# Mutational analysis of a minibinder against a GON domain-containing protein

Target, a GON domain-containing protein from unclassified Euryarchaeota (possibly one domain of it): MRMSLKAVLDEREIDPVLAGVCGIYCGTCEVYRAWVAQDRERLLEIAGARGVPVDRVLCTGCRMPGNFCFVGACPIRSCAESKGLAFCADCPEFPCAKIERAVEVAPGRVAVVQNGSRIRAIGWYAWLREQDARWRCPACHAKVAARDAACRTCGTVLGIP

Starting binder, 67 residues: NKEKEFEENIEDVIEMILIIYISQIKFLMQLKMSKDPKQIKEIIKYNIKELKKDTKILKELMKKALQ

Predicted structure:
């Protein structure tokens, strides 16, 4: 019986690490997915495309103790921690200037205001279930990233949201 | 052969301990992320069930390693 950390992550019904502090859904992030899967080939592709060494292409998720983010320290995460908030969406200033700037400059954060509003409305658990269902290949039900043109498991061409 | 089998059994114990440890960290995350008492109770029920399954597996692996 050989179980790996990857298998554990894939078996759990809901993974709270996928619900970023700022409102990002990590289940569609190419860096997070590649790092969690220990997909060396994919990590090399990402590193090449971004012009960085492959050993800098890692992301633990922002809720993990001792977390690491490939872009360095995150002022948004630090702000939420200093206020004792689980989500920026719980802050009375949301969406604040930091969040609005992140939406403008970080492609992975384009939906965080919408996500924060949804999290407020239905809670993080139900929101994660919606995100999990949304980001699945219609043919084989494998998880897909937000910018995948085709399912990396079965090759089915994916519609662009 | 017997030494290799023991080493593999210990690797399985280590891996299962890591799984339980990470699962408890995620349990803590779930509790900190939730405000609704009904949701908190469901989170507790879910994590008790998972922990019972995981500790049963760990006990079996530990017994095998002690043989």
């Amino acid at each position: 019986m050989r179980m790996s950390l990857k298998a554990v992550l894939d078996e759990r019904e809901i993974d709270p690490v996928l619900a970023g502090v700022c409102g990002i859904y990590c289940g569609t992030c190419e860096v997070y997915r590649a790092w969690v899967a220990q997909d060396r080939e994919r990590l090399l592709e990402i590193a090449g495309a971004r012009g960085v060494p492959v050993d800098r292409v890692l992301c633990t998720g922002c809720r993990m103790p001792g977390n690491f983010c490939f872009v360095g320290a995150c002022p948004i995460r630090s702000c939420a921690e200093s206020k004792g908030l689980a989500f920026c969406a719980d802050c009375p200033e949301f969406p604040c200037a930091k969040i609005e700037r992140a939406v403008e400059v970080a492609p992975g954060r384009v939906a965080v205001v919408q996500n924060g509003s949804r999290i407020r409305a239905i809670g993080w658990y139900a929101w994660l279930r919606e995100q999990d269902a949304r980001w699945r290949c219609p043919a084989c039900h494998a998880k897909v990233a937000a910018r995948d043109a085709a399912c990396r498991t079965c090759g089915t061409v994916l519609g662009i949201p | 052969n017997k030494e290799k089998e023991f080493e593999e059994n210990i690797e399985d114990v280590i891996e299962m301990i890591l799984i339980i440890y990470i699962s408890q960290i995620k349990f803590l995350m779930q509790l900190k992320m939730s405000k609704d008492p009904k949701q908190i109770k469901e989170i507790i029920k879910y994590n008790i069930k998972e922990l019972k399954k995981d500790t049963k597996i760990l006990k079996e692996l530990m017994k095998k390693a002690l043989q």

The binder consists of two helices joined by a loop. Helix 1 runs from the target's N-terminal R2, past its hydrophobic L5 and V8 and acidic D15, to a largely nonpolar patch formed by target P16, V17, F87 and W124. Helix 2 meets target Y125 and R12.

All structures and binding outcomes described here are computed predictions, not assay results. Each trial mutates the best design so far, called the template, and is compared with it.

## 1. E11P+S34Y

The E11P+S34Y binder is predicted to grip the target less tightly. In the template, E11 in helix 1 grazes target R2, and loop residue S34 hydrogen-bonds to target W124. The mutant cannot be placed reliably. Proline may disrupt the helix, or tyrosine may crowd W124. Neither mutation is kept.

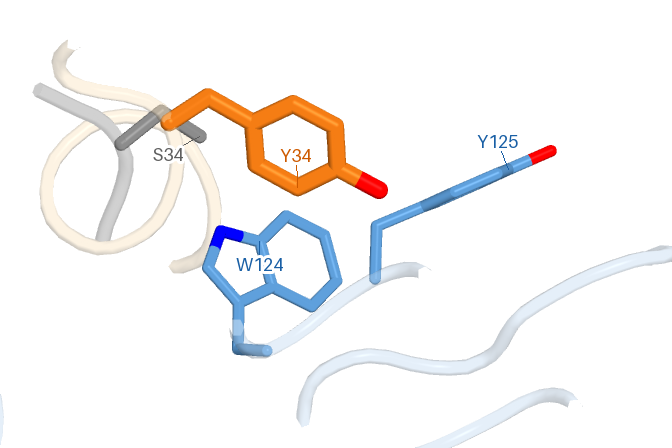
S34Y overlaid on the template's pose near target W124 and Y125, with the old side chain gray, the new one orange and target residues blue. These views use one predicted model apiece and draw its polar contacts as dashes; some don't hold up in repeat predictions, and the text doesn't count them.

## 2. E8A+M33Y

For E8A+M33Y, the prediction is a probable loss in affinity. In helix 1, E8 contacts target R2, while M33 nestles among target P16, R63, F87 and W124. The mutant's binding mode is uncertain. A rigid aromatic ring may fit this patch less well than flexible methionine, although E8A could also contribute. Both are discarded.

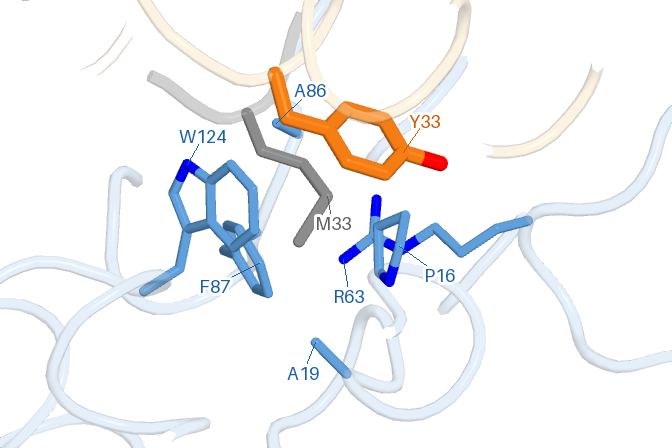
M33Y among target P16, R63, F87 and W124.

## 3. Q30M+E50Y

Q30M+E50Y is classified by prediction as strongly affinity-enhancing. In helix 1, M30 keeps glutamine's contacts with target P16 and W124 and adds I14, plausibly because a nonpolar chain suits this surface. In helix 2, Y50 replaces a salt bridge to target R12 with packing against it and a hydrogen bond to target E13.

Binder I43 and K53 also gain contacts, while I25 leaves target P65 and binder E15 loses a hydrogen bond. The mutations share the credit, and both enter the template.

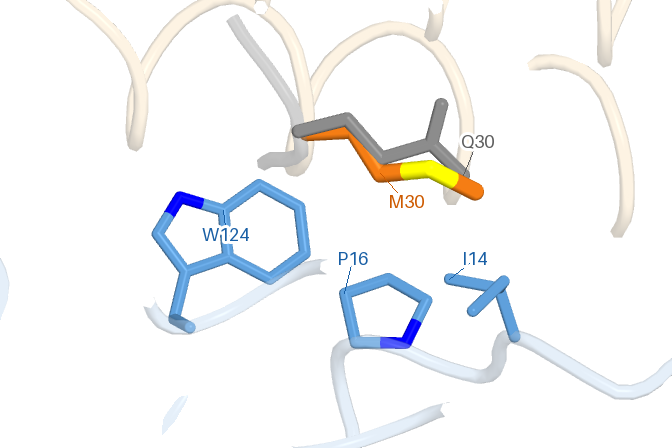
Q30M beside target I14, P16 and W124.

## 4. I19S+Y46H

The I19S+Y46H form is expected to hold the target less tightly. I19 in helix 1 rests against target L5 and L9, whereas serine reaches only L9. Y46 in helix 2 lies against target I14 and hydrogen-bonds to its backbone, whereas histidine makes no lasting contact. Binder M30 and I43 also lose packing, suggesting a looser hydrophobic interface. The template stands.

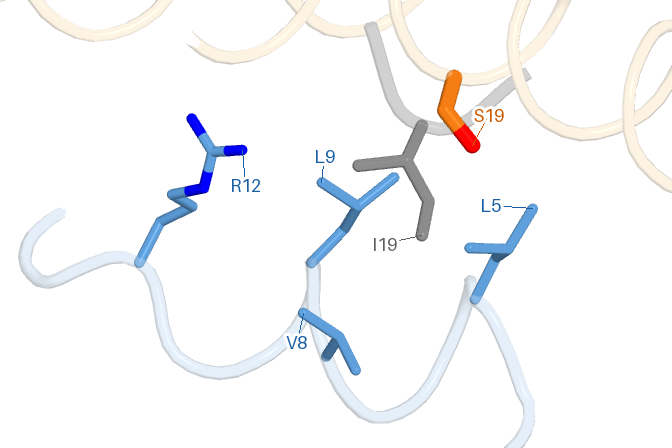
I19S near target L5, V8, L9 and R12.

## 5. M30K+M33K

M30K+M33K is predicted to bring a large loss in affinity. The template's methionines together cover target I14, P16, R63, A86, F87 and W124, and the mutant has no dependable placement. Burying positive charges on a mostly nonpolar surface, next to an arginine, is the likely cost. The pair is dropped.

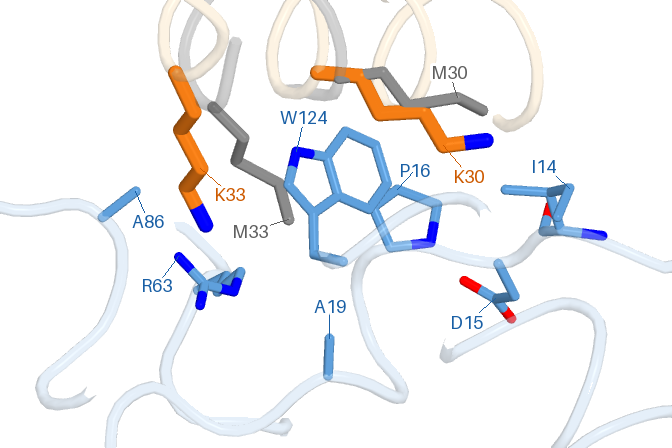
M30K+M33K overlaid on the template's pose near target I14, P16, R63 and W124.

## 6. E15S+M30F

The computed classification of E15S+M30F is strongly affinity-reducing. Before mutation, E15 in helix 1 touches target L5, and M30 fits against target I14, P16 and W124. Afterwards the complex is poorly defined. Phenylalanine may be too broad for the space, though the serine's effect is not separable. Neither is retained.

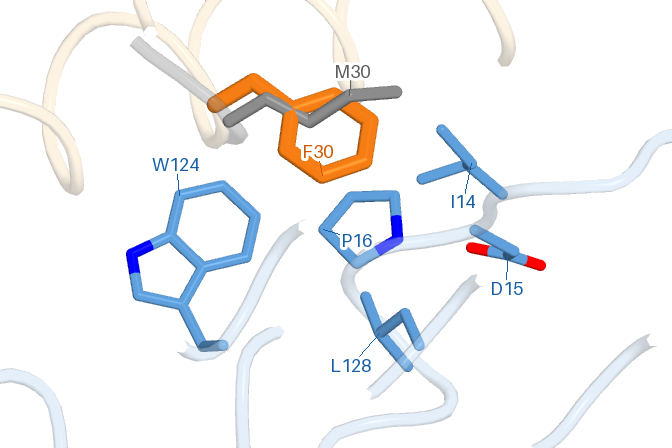
M30F near target I14, P16, W124 and L128.

## 7. M33D+Y50I

The M33D+Y50I binder is modelled as gripping far less tightly. It gives up methionine's packing around target F87 and W124 and tyrosine's contacts with target R12 and E13, and no reliable arrangement emerges. Aspartate is probably costly to bury, and isoleucine has no hydroxyl to offer E13. The template is unchanged.

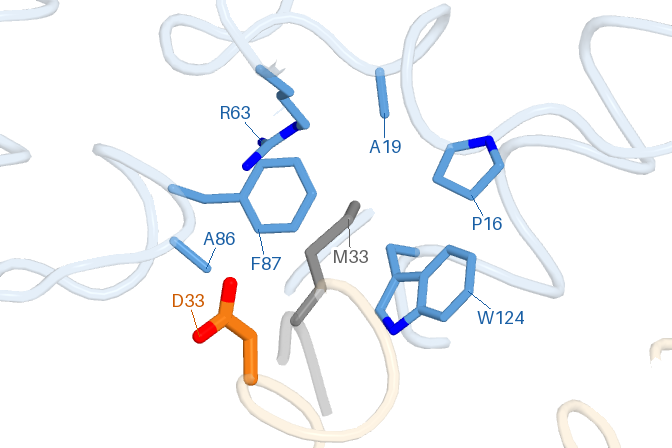
M33D among target P16, R63, F87 and W124.

## 8. K26R+I57L

K26R+I57L makes no real difference to predicted affinity. R26 in helix 1 preserves lysine's salt bridge to target D15 and contact with P16, while trading target V17 for L9. Position 57 in helix 2 goes from brushing target V8 to resting on target M3. Either positive side chain appears to serve D15, and the pair is not adopted.

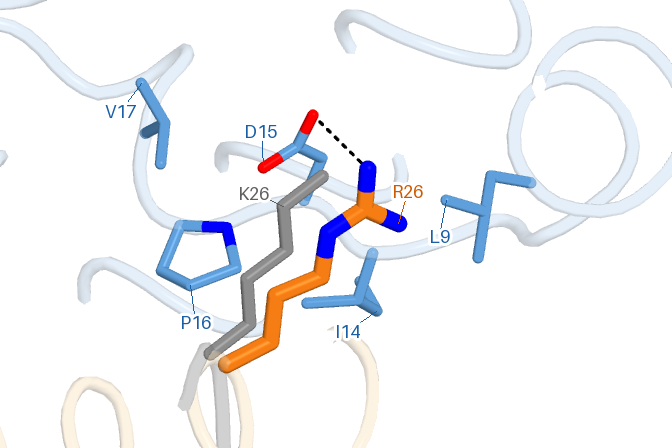
K26R with target L9, D15, P16 and V17.

## 9. K53I

K53I is predicted to be affinity-reducing. K53 in helix 2 forms a salt bridge with target E11, whereas isoleucine finds no stable partner. Losing the charge pair, or exposing a hydrophobic side chain, may outweigh new polar contacts from helix 1 to target R2 and L5. Lysine stays.

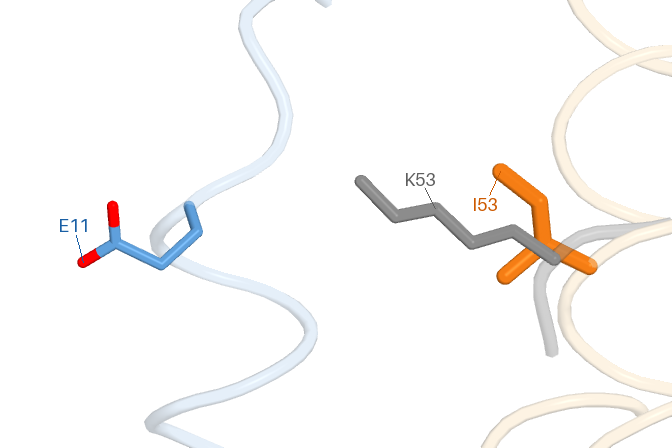
K53I opposite target E11.

## 10. Y46H+K52E

The Y46H+K52E form has a weaker predicted grip. H46 loses tyrosine's packing and backbone hydrogen bond at target I14 and only skims target Y125. Binder Y50 and K53 also lose polar contacts. Position 52 in helix 2 has no lasting contact in either form, so the shorter ring at 46 is the likelier cause, consistent with trial 4. Both mutations are set aside.

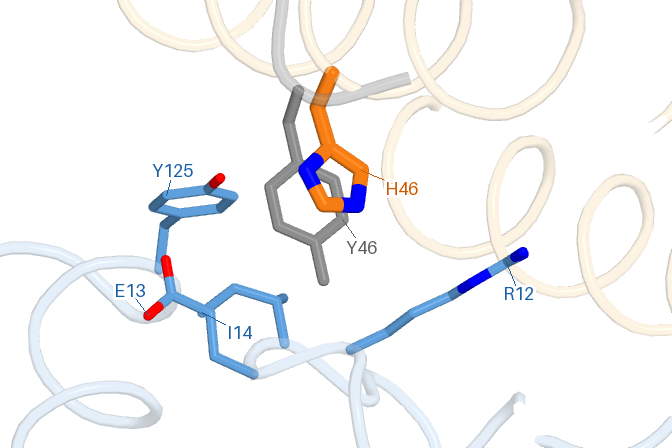
Y46H near target R12, E13, I14 and Y125.

## 11. M30F+K53T

For M30F+K53T, a large drop in affinity is expected. The mutations alter the packing against target I14, P16 and W124 and remove the charge facing target E11, leaving the binder's placement uncertain. As M30F also accompanies the large loss in trial 6, the ring probably fits poorly, although it is not tested alone. Neither is kept.

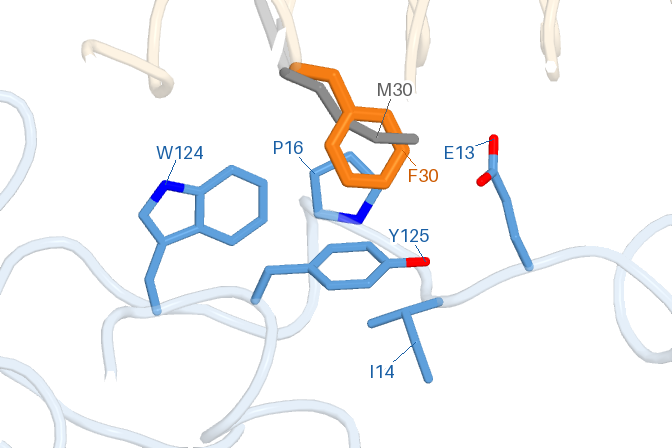
M30F near target I14, P16, W124 and Y125.

## 12. I19M+I57V

I19M+I57V is computed to be strongly affinity-reducing. Like serine before it, M19 keeps target L9 but loses L5. V57 gives up a marginal contact with target V8, and binder Y50 loses its hydrogen bond to target E13. Isoleucine's branched shape may matter at 19, but these modest changes do not explain the size of the loss. The template stands.

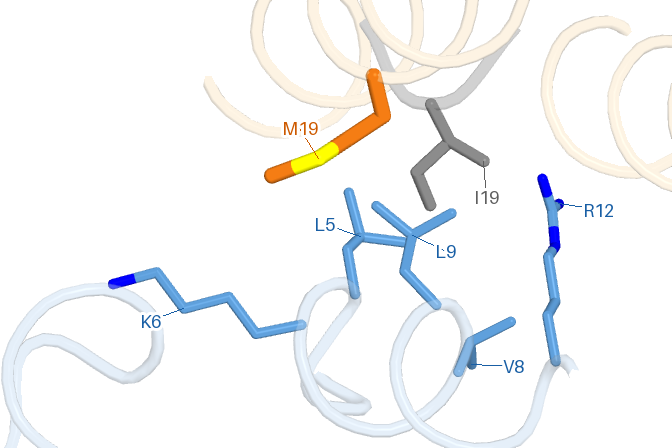
I19M beside target L5, V8 and L9.

## 13. M16Q

The M16Q binder is predicted to grip the target more tightly. M16 in helix 1 scarcely reaches target L5 and V8, whereas glutamine lies against target R2 and hydrogen-bonds to it. An amide presumably suits this charged neighbour better. Binder L18 and I22 also gain packing with target L5 and L9, respectively. The K53 salt bridge to target E11 disappears, so it seems dispensable here. M16Q joins the template.

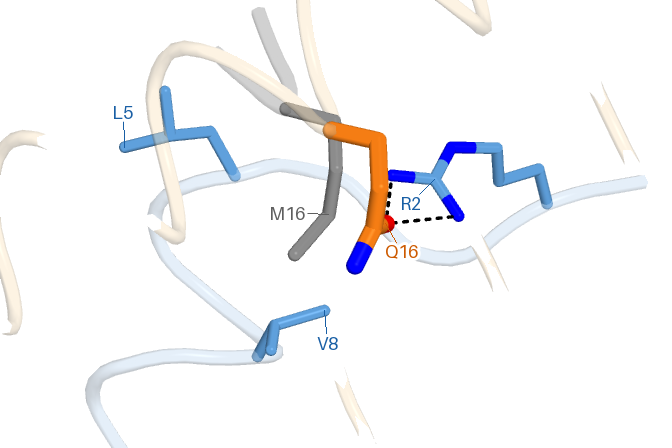
M16Q with target R2, L5 and V8.

## 14. Q39E+I57E

The prediction for Q39E+I57E, both in helix 2, is a probable gain in affinity. E39 keeps glutamine's contacts with target W124 and Y125 and adds hydrogen bonds to their backbone, whose NH groups are natural partners for a carboxylate. E57 turns a glancing contact with target R2 into a salt bridge, and binder E42 now meets target Y125. Either mutation or both may be responsible, and both are carried forward.

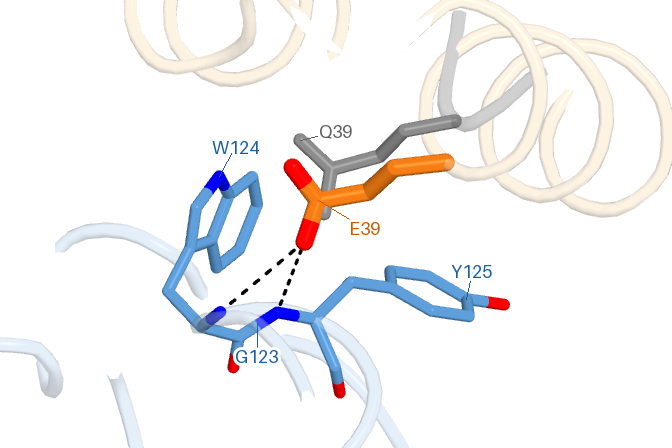
Q39E beside target G123, W124 and Y125.

## 15. M29L+K59H

M29L+K59H is classified by prediction as affinity-neutral. M29 in helix 1 touches target P16 and V17, while leucine reaches only P16, suggesting that the V17 contact adds little. Position 59 in helix 2 has no persistent contact either way. The pair is not adopted.

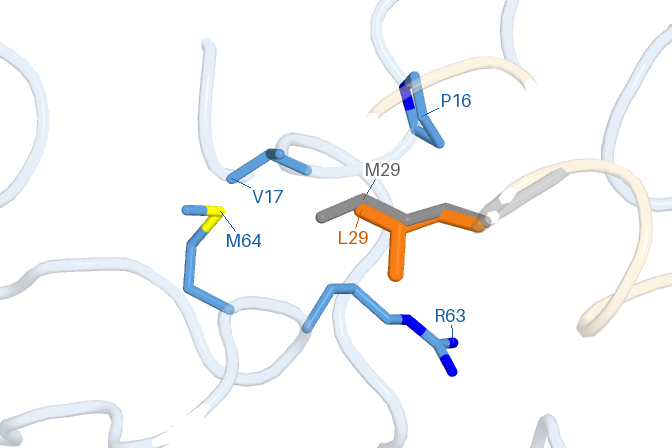
M29L near target P16, V17, R63 and M64.

## 16. E7K+M29L

The E7K+M29L form is expected to hold the target about as tightly. L29 again keeps target P16 alone. The charge reversal at position 7 in helix 1 is probably tolerated because neither side chain engages the target steadily. The template is unchanged.

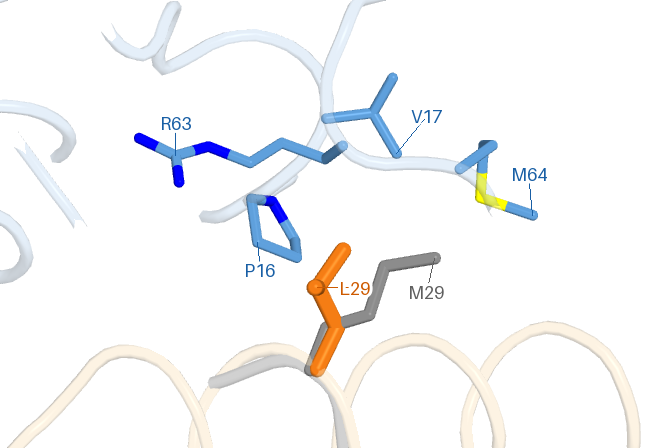
M29L with target P16, V17, R63 and M64.

## 17. I48K+A65V

I48K+A65V probably makes no real difference to computed affinity. Both positions lie in helix 2, without sustained target contact before or after. Neighbouring binder K49 loses its salt bridge to target E13 at no apparent net cost. Neither mutation is retained.

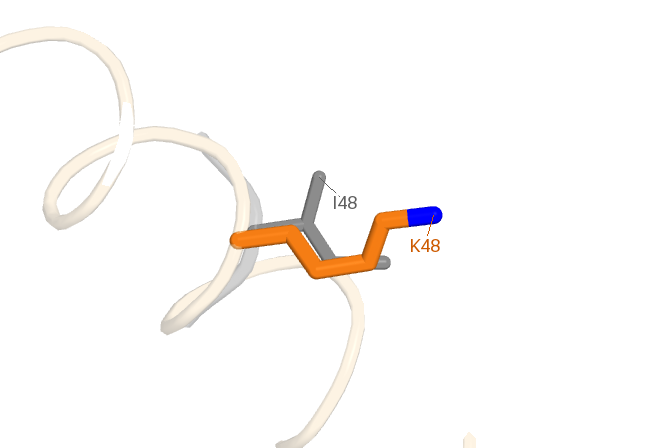
I48K, with no target residue close enough to be drawn.

## 18. Y21F+M29L

Y21F+M29L is modelled as affinity-neutral. Position 21 in helix 1 makes no stable target contact with or without its hydroxyl, and L29 once more retains target P16 while releasing V17. Both changes appear tolerated, but the template stays as it is.

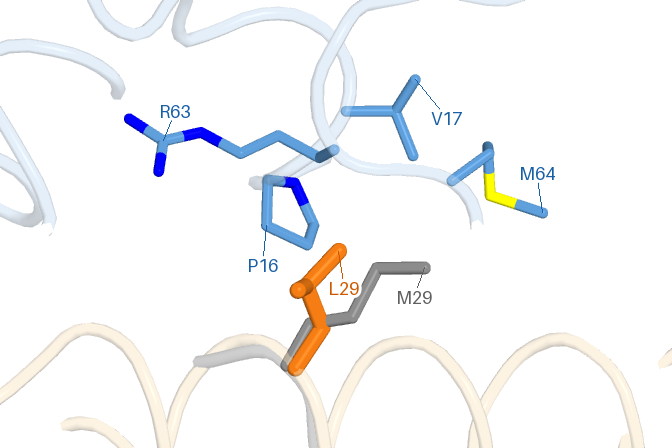
M29L beside target P16, V17, R63 and M64.

## Final design

The best design is the template from trial 14, carrying M16Q+Q30M+Q39E+E50Y+I57E. It is predicted to bind far better than the starting binder, and its interface is modelled with confidence.

Final sequence: NKEKEFEENIEDVIEQILIIYISQIKFLMMLKMSKDPKEIKEIIKYNIKYLKKDTKELKELMKKALQ

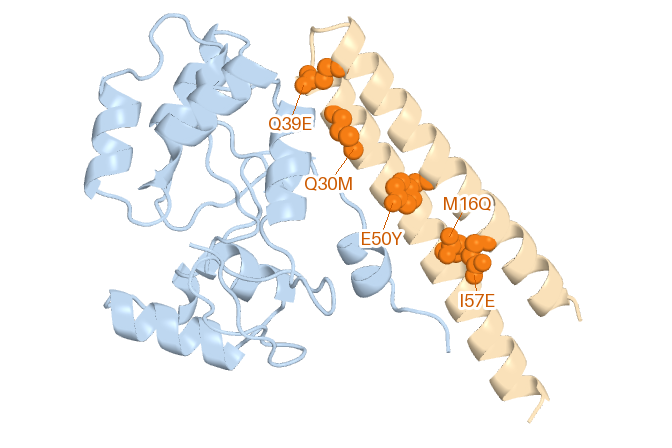
The final complex, with the target pale blue, the binder pale orange and side chains that differ from the start as orange spheres.

## What the target wants from a binder

The predictions favor flexible, nonpolar side chains on the target's P16 and W124 patch, supplied by methionines at binder positions 30 and 33. Nearby position 29 accepts methionine or leucine. Isoleucine is preferred at 19, against the target's L5 helix, and tyrosines at 46 and 50 combine packing with hydrogen bonds along target R12 to I14.

Around this core, the favored design matches polar partners: binder Q16 and E57 to target R2, binder E39 to the backbone of target W124 and Y125, and a positive residue at 26 to target D15. Lysine is preferred over isoleucine at 53.

The predictions argue against charges or aromatic rings at 30 and 33, serine or methionine at 19, histidine at 46 and, more tentatively, proline within helix 1. Only M16Q and K53I are tested alone, so the other preferences are inferred from paired mutations.